# Residue replacements in a minibinder against methionine--tRNA ligase

The target was methionine--tRNA ligase from the Patescibacteria group.

Target sequence: MVTHDDFKKIEIRVGEILSAERLEGSEKLLKLSVDLGEERPRQVIAGIAPFFLDPFVLVGKRCAFAANLEPRQILGEISEAMILAAASKQSLSLLEVGSAIPSGMLIR

Starting minibinder sequence: MSWEDLSPEERERRREILRAAYRVFNRGLPEIYPGDKERARALKKKFMEAMSLGANAFVEKLETDPEMREVFDRMMALEAQ

Folding the sequences together gives this model.
Amino acid sequence: MVTHDDFKKIEIRVGEILSAERLEGSEKLLKLSVDLGEERPRQVIAGIAPFFLDPFVLVGKRCAFAANLEPRQILGEISEAMILAAASKQSLSLLEVGSAIPSGMLIR
Amino acid sequence: MSWEDLSPEERERRREILRAAYRVFNRGLPEIYPGDKERARALKKKFMEAMSLGANAFVEKLETDPEMREVFDRMMALEAQ
Repeated sequence: MVTHDDFKKIEIRVGEILSAERLEGSEKLLKLSVDLGEERPRQVIAGIAPFFLDPFVLVGKRCAFAANLEPRQILGEISEAMILAAASKQSLSLLEVGSAIPSGMLIR
Repeated sequence: MSWEDLSPEERERRREILRAAYRVFNRGLPEIYPGDKERARALKKKFMEAMSLGANAFVEKLETDPEMREVFDRMMALEAQ
């Protein structure tokens, strides 16, 4: 079991996907640029490509992101946040947020 | 002027401008200079570099580079059609 104090260590924030493209050299990864309410968008590398034949459908979506994870290098690219999703073997759903909530807002 | 010196309203305005730039570049842009592919490629590279530096730097680049400003306005007008 995790404590409430443990859960509070994770910052989940609203992010708007500004661009999305398949990562060269991978069948599973997308490279996203995400507005998390900061001056500079963050790059996010996400293993969701098989569920989005045309990644352009993601542009404009406002989703939940884990925003305070240690950055990771993946296939020569830096991932600076993690998109949250619910997935089964055959389907994936992003956790989307309604239109009235600004980018960068803390989800708790 | 640094990002930290801007009001929250001006920071949001600049982020909105950057988001608009991503929208026009994501939609597949018309050829900016028909018959001059080298200039079109160089200009696209210049935009992508400026956008990657963030909202403040991008807005300041538009304010100081008349060619970029003109091209950005043209792209915004085309996207609005």

All structures and binding outcomes here were computed predictions, and none was measured in an experiment.

## Y to Q at position 22 and N to Q at position 56

This pair was predicted to be very harmful compared with the starting design. Binder Y22, in helix 1, had rested against target L18, S19, S33 and P41, while binder N56, in helix 3, had leaned on target E39. The variant could not be placed reliably on the target. Losing a broad aromatic ring was a plausible cause, although the replacements were not tested separately.

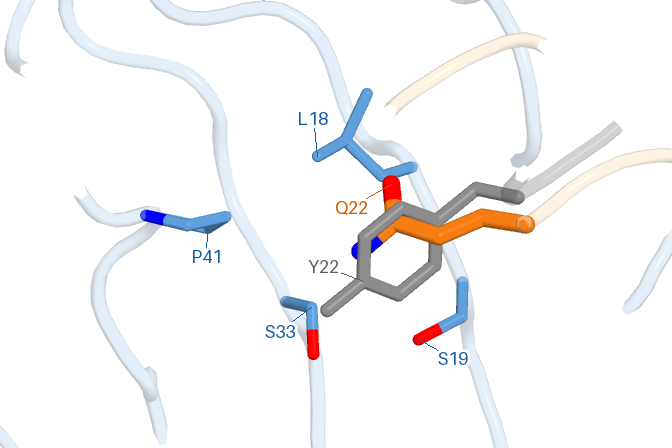
Y to Q at position 22, overlaid on the earlier pose, with the old side chain in gray, the new one in orange and target L18, S19, S33 and P41 in blue. The close-ups each come from a single predicted structure, whose polar contacts are dashed; the text goes by what most predictions agree on, which may be fewer bonds.

## R to K at position 19 and A to V at position 50

Predicted binding improved, and this variant became the running best. In helix 1, binder R19 had touched target L18 and formed a salt bridge with target D35. Lysine kept both and also paired with target E16. Nearby, binder R15 exchanged a hydrogen bond to the backbone of target G37 for a salt bridge with target D35.

Position 50, in helix 2, made no lasting target contact as either residue. Better charge pairing was therefore the likelier explanation, though valine may have contributed within the binder.

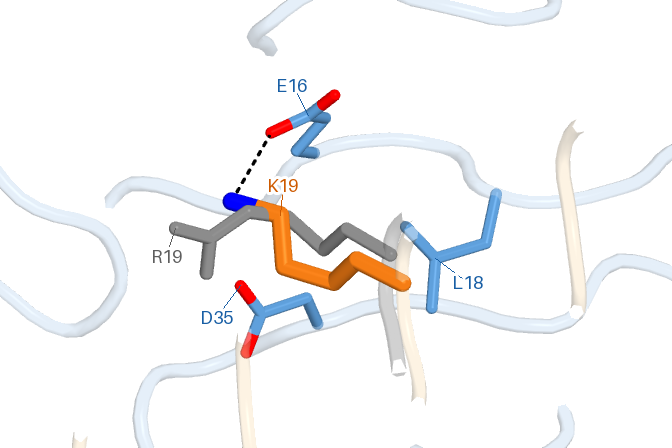
R to K at position 19, with target E16, L18 and D35.

## W to Y at position 3 and N to L at position 26

The variant came out behind the running best in the prediction. At loop position 3, tyrosine lay against target E39 as tryptophan had. In helix 1, binder N26 had hydrogen-bonded to the backbone of target L18, whereas leucine, with no polar side-chain group, only grazed target S19. New contacts from binder R27 to target F56 and from the backbone of binder N56 to target E39 did not compensate. Either replacement could have caused the decline.

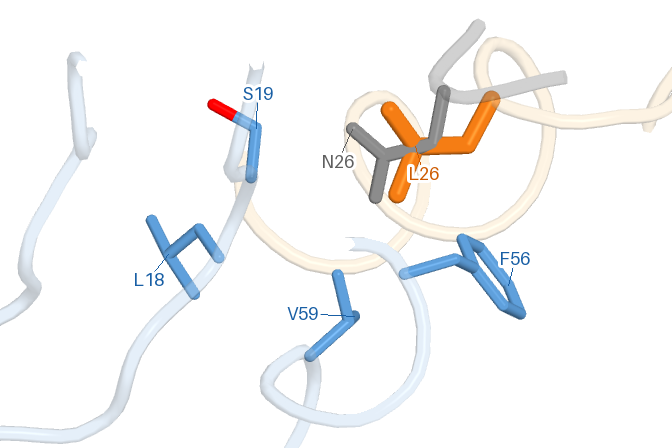
N to L at position 26, with target L18, S19, F56 and V59.

## K to R at position 19 and A to V at position 55

The predicted effect was strongly negative. The restored arginine kept its contacts with target D35 and L18 but missed E16. Binder R15 also lost its salt bridge to target D35, and binder L18 came away from target P41. In helix 3, valine retained alanine's backbone hydrogen bond with target E39 and added packing there. The reversal of the earlier charge pairing suggested that lysine suited this acidic patch better, but the branched valine may have added its own cost.

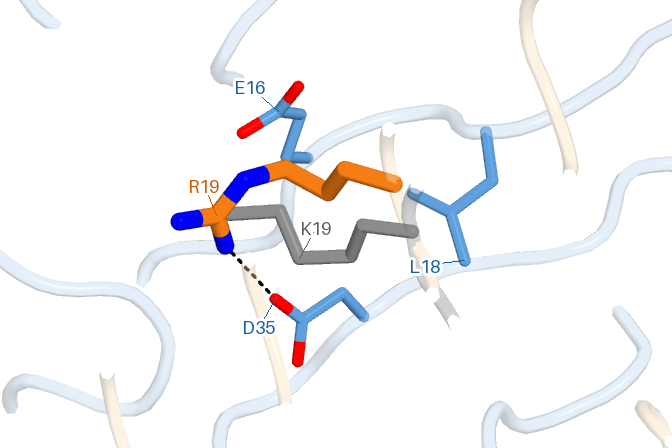
K to R at position 19, with target E16, L18 and D35.

## N to T at position 26

This replacement was predicted to be harmless, but without a gain it was not carried forward. Threonine gave up the hydrogen bond to the backbone of target L18 and sat against target S19 instead. That bond appeared dispensable, at least when a small polar residue offered another contact.

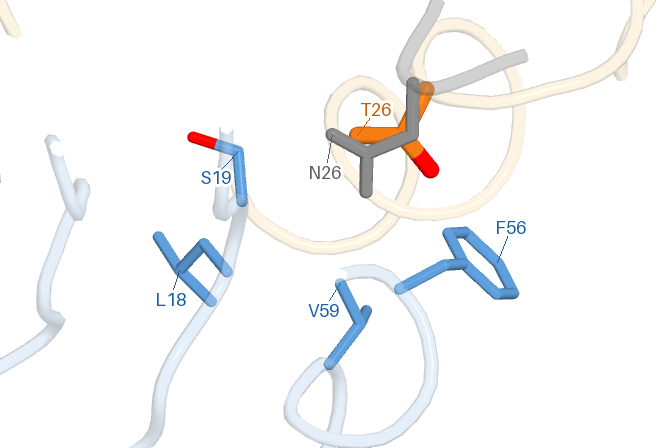
N to T at position 26, with target L18, S19, F56 and V59.

## L to F at position 18

Predicted binding was sharply reduced. Binder L18, in helix 1, had made a nonpolar contact with target P41, and with phenylalanine no dependable binding arrangement emerged. Since both residues are hydrophobic, the likely problem was shape: a larger, rigid ring may not have fitted where leucine did.

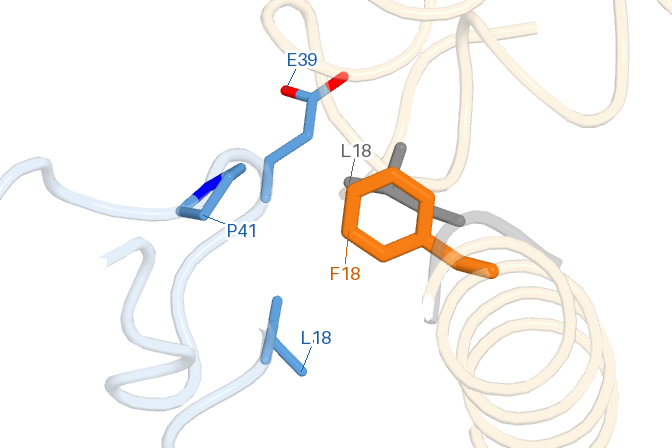
L to F at binder position 18, with target L18, E39 and P41.

## S to T at position 52 and A to I at position 55

Together these were predicted to be harmful. Binder S52, in helix 2, had only brushed target R40, while threonine bonded to it through the backbone. Isoleucine kept the backbone bond with target E39 and added packing, and binder R15 gained a hydrogen bond to the backbone of target E38.

However, binder K19 lost its salt bridge with target D35, and binder Y22 lost contact with target P41. The branched side chains may have shifted the binder, gaining local contacts at the expense of helix 1.

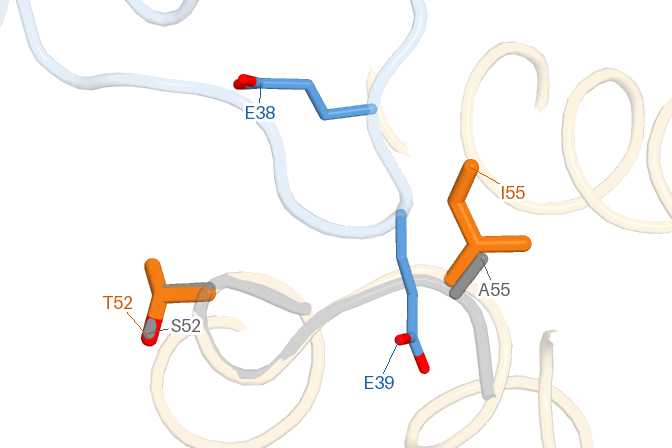
A to I at position 55 and S to T at position 52, with target E38 and E39.

## R to N at position 15

The predicted effect was negative. Binder R15, in helix 1, had paired with target D35 and lain against target G37. The shorter, neutral asparagine managed only a faint contact with target E39. Binder L18 also lost target P41, and binder K19 lost its bridge to target D35, suggesting that arginine's reach and charge helped seat this whole stretch of helix.

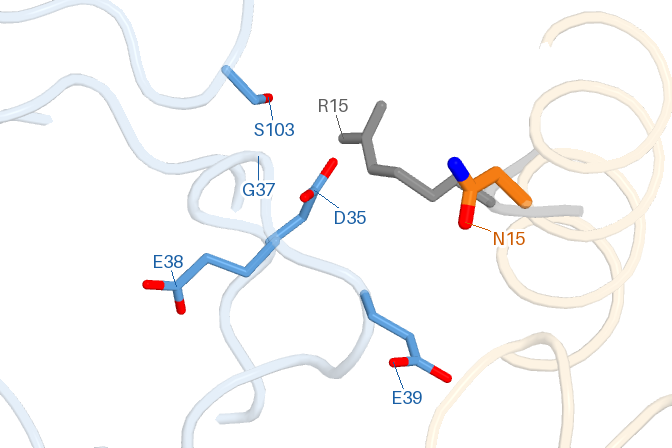
R to N at position 15, with target D35, G37, E38, E39 and S103.

## W to H at position 3

This variant fell behind in the prediction. Tryptophan had covered target E39, but histidine made no persistent target contact, and the bridge from binder K19 to target D35 disappeared. The smaller, more polar ring probably offered too little surface to hold the binder's loop against the target.

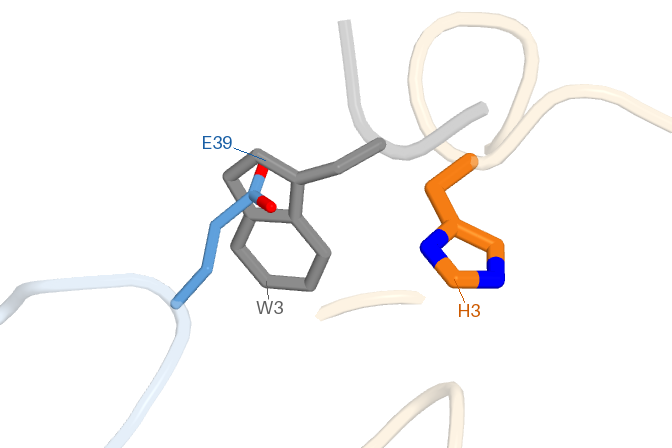
W to H at position 3, with target E39.

## R to Y at position 15 and K to M at position 19

Predicted binding was greatly reduced. Binder R15 and K19 had supplied the positive charges facing target D35 and, in lysine's case, E16. With tyrosine and methionine, the binder's placement became uncertain. Both offer bulk but cannot form those salt bridges, which supported the inference that this patch needed complementary charge.

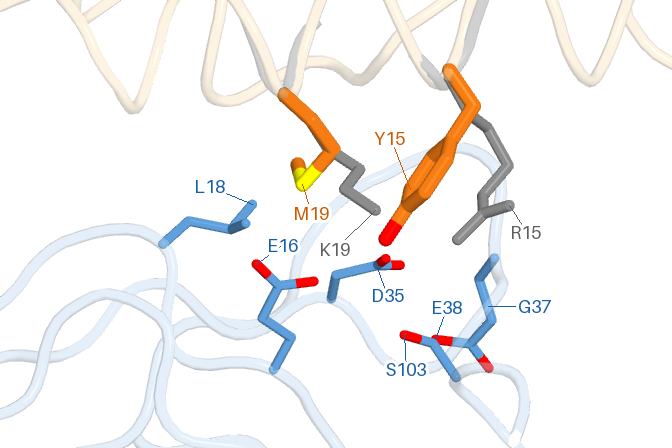
R to Y at position 15 and K to M at position 19, overlaid on the earlier pose, with target E16, L18, D35, G37 and E38.

## A to S at position 55

Predicted binding was essentially unchanged, so alanine stayed. Serine preserved the backbone-to-backbone bond with target E39 and added a side-chain hydrogen bond to that residue's backbone. The extra bond may merely have repaid the cost of taking a hydroxyl out of water.

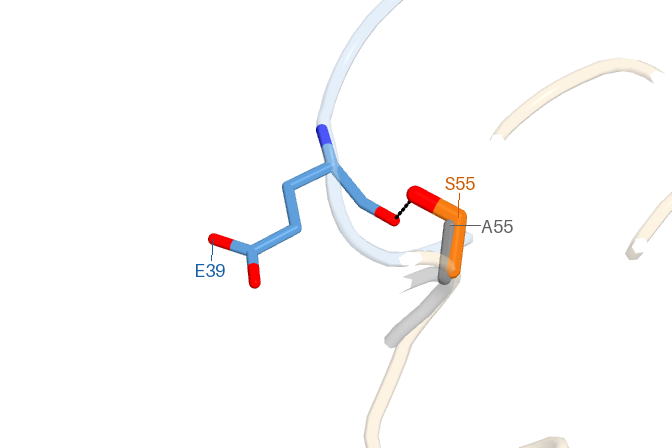
A to S at position 55, with target E39.

## A to G at position 21 and M to A at position 51

This variant came out ahead in the prediction, and both replacements joined K19 and V50 in the running best. Position 21, in helix 1, had no stable target contact before or after. Position 51, in helix 2, only skimmed target P41 as either residue. The contacts did not explain the gain, and neither replacement could be credited alone.

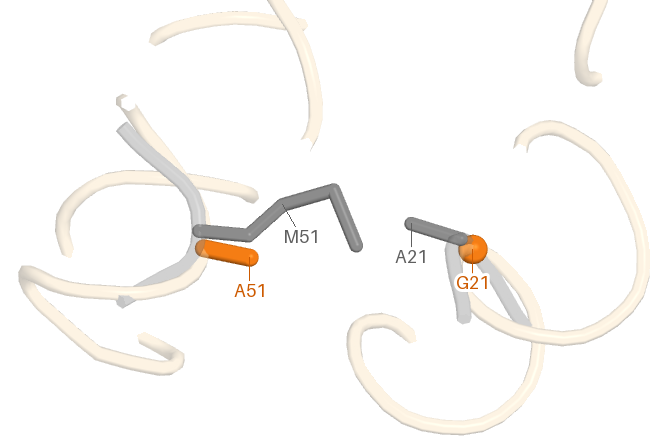
M to A at position 51 and A to G at position 21, with no target residue near enough to be drawn.

## W to F at position 3 and R to E at position 15

The pair was predicted to be very harmful against the new running best. Binder W3 had contacted target E39, while binder R15 had bridged to target D35 and rested along G37 and E38. No trustworthy pose remained. Glutamate put a negative charge beside an acidic target loop, making repulsion a reasonable inference, although the smaller ring at position 3 could also have mattered.

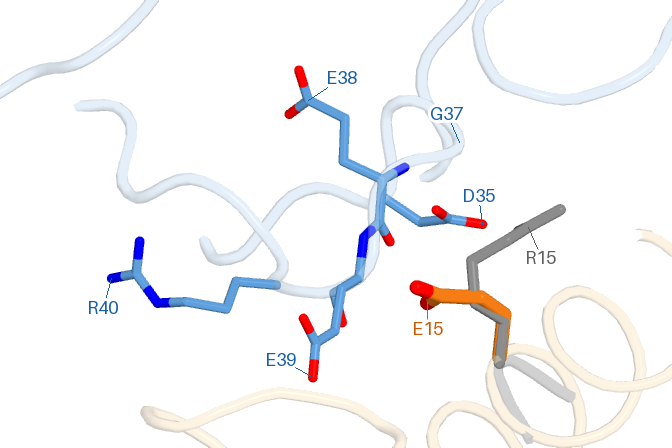
R to E at position 15, overlaid on the earlier pose, with target D35, G37, E38, E39 and R40.

## L to A at position 53

The predicted effect was neutral, and the running best kept leucine. Binder L53, in helix 2, had made only glancing contact with target E39 and R40. Alanine formed a hydrogen bond to target R40 through its backbone. The larger side chain apparently contributed little that could not be replaced.

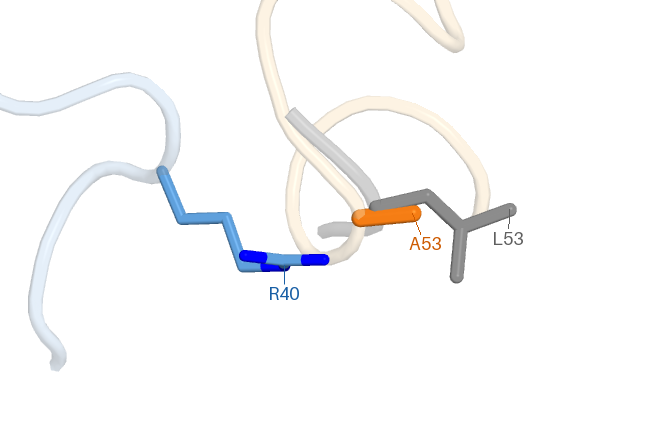
L to A at position 53, with target R40.

## S to Y at position 52 and A to Y at position 55

Predicted binding was reduced. In the running best, the backbones of binder S52 and A55 had hydrogen-bonded to target R40 and E39, respectively. Binder Y52 now scarcely reached target R40, binder Y55 had no sustained contact, and binder Y22 lost target P41. The large rings probably prevented the close approach that backbone bonds require.

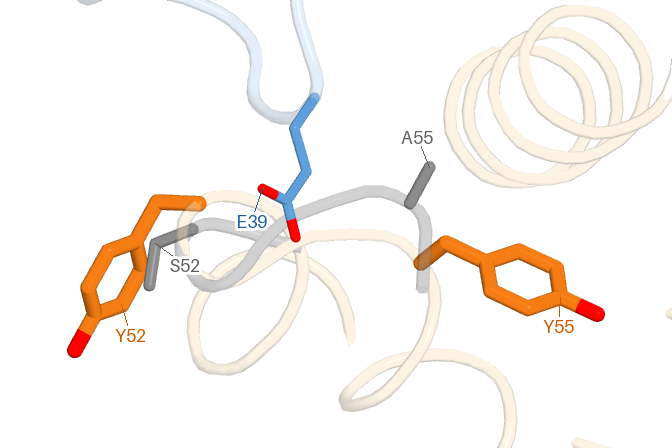
S to Y at position 52 and A to Y at position 55, with target E39.

## N to H at position 26 and A to Y at position 51

The variant came out far behind in the prediction. Binder N26 had by then been only lightly touching target L18 and S19, and histidine settled against target F56 instead. Position 51 remained marginal to target P41. These modest contact changes did not account for so large a drop. Crowding by tyrosine was possible but was not tested alone.

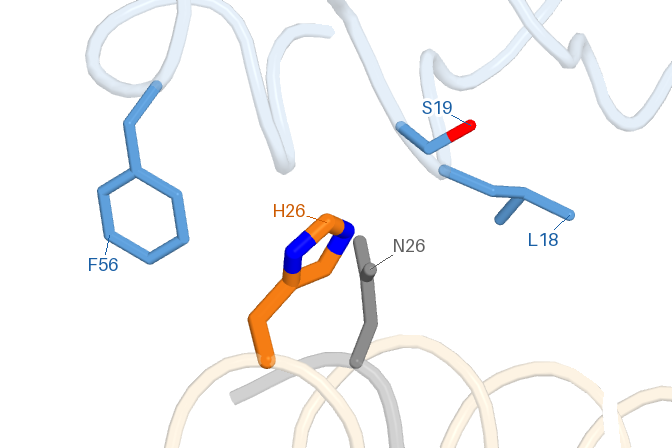
N to H at position 26, with target L18, S19 and F56.

## W to N at position 3 and Y to A at position 22

The predicted effect was severely negative. Binder W3 had lain over target E39, and binder Y22 had spanned target L18, S19, S33 and P41. Without these rings, no convincing complex was predicted. Lost packing surface was a likely reason, consistent with the earlier variants at both positions.

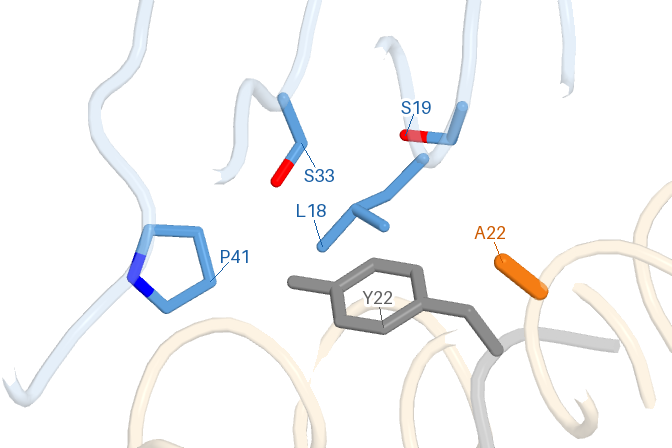
Y to A at position 22, overlaid on the earlier pose, with target L18, S19, S33 and P41.

## N to S at position 56

This replacement was predicted to be helpful and was carried forward. Binder N56 had made only slight contact with target E39 in the running best, whereas serine hydrogen-bonded to it. Binder K44, in helix 2, also gained a salt bridge with target E21. The short hydroxyl side chain may have suited the spacing to the glutamate better, letting the neighbouring helix settle too.

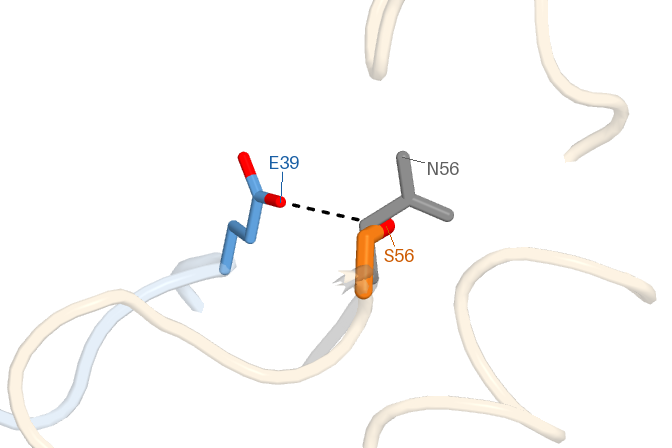
N to S at position 56, with target E39.

## The final design and what the predictions favored

The overall best design carried R to K at position 19, A to G at position 21, A to V at position 50, M to A at position 51 and N to S at position 56. Its predicted binding was greatly improved over the start, and its interface was modelled with confidence.

Final sequence: MSWEDLSPEERERRREILKAGYRVFNRGLPEIYPGDKERARALKKKFMEVASLGASAFVEKLETDPEMREVFDRMMALEAQ

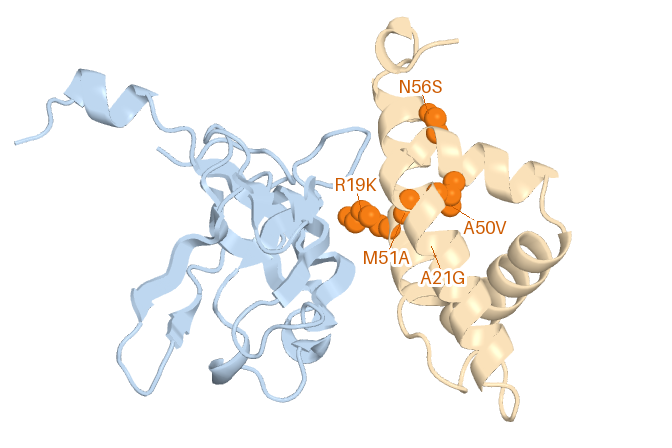
The whole final complex, with the target in pale blue, the binder in pale orange and the side chains that differ from the start as orange spheres.

The predictions favored positive charge facing the target's acidic residues: binder R15 at target D35, binder K19 at target E16 and D35, and possibly binder K44, which was never varied, at target E21. For packing, they favored binder L18 against target P41, the ring of binder Y22 across target L18, S19, S33 and P41, and the large ring of binder W3 on target E39. The evidence for positions 19 and 22 came only from paired replacements.

Near target E39, the predictions preferred small binder residues, with alanine or serine at position 55 keeping the backbone bond and serine at position 56 adding a hydrogen bond. Threonine at position 26 and alanine at position 53 were tolerated. The changes to avoid, on this computed evidence, were removing or reversing the positive charges at positions 15 and 19, shrinking the aromatics at 3 and 22, putting phenylalanine at 18, and adding bulky or branched side chains around 51, 52 and 55.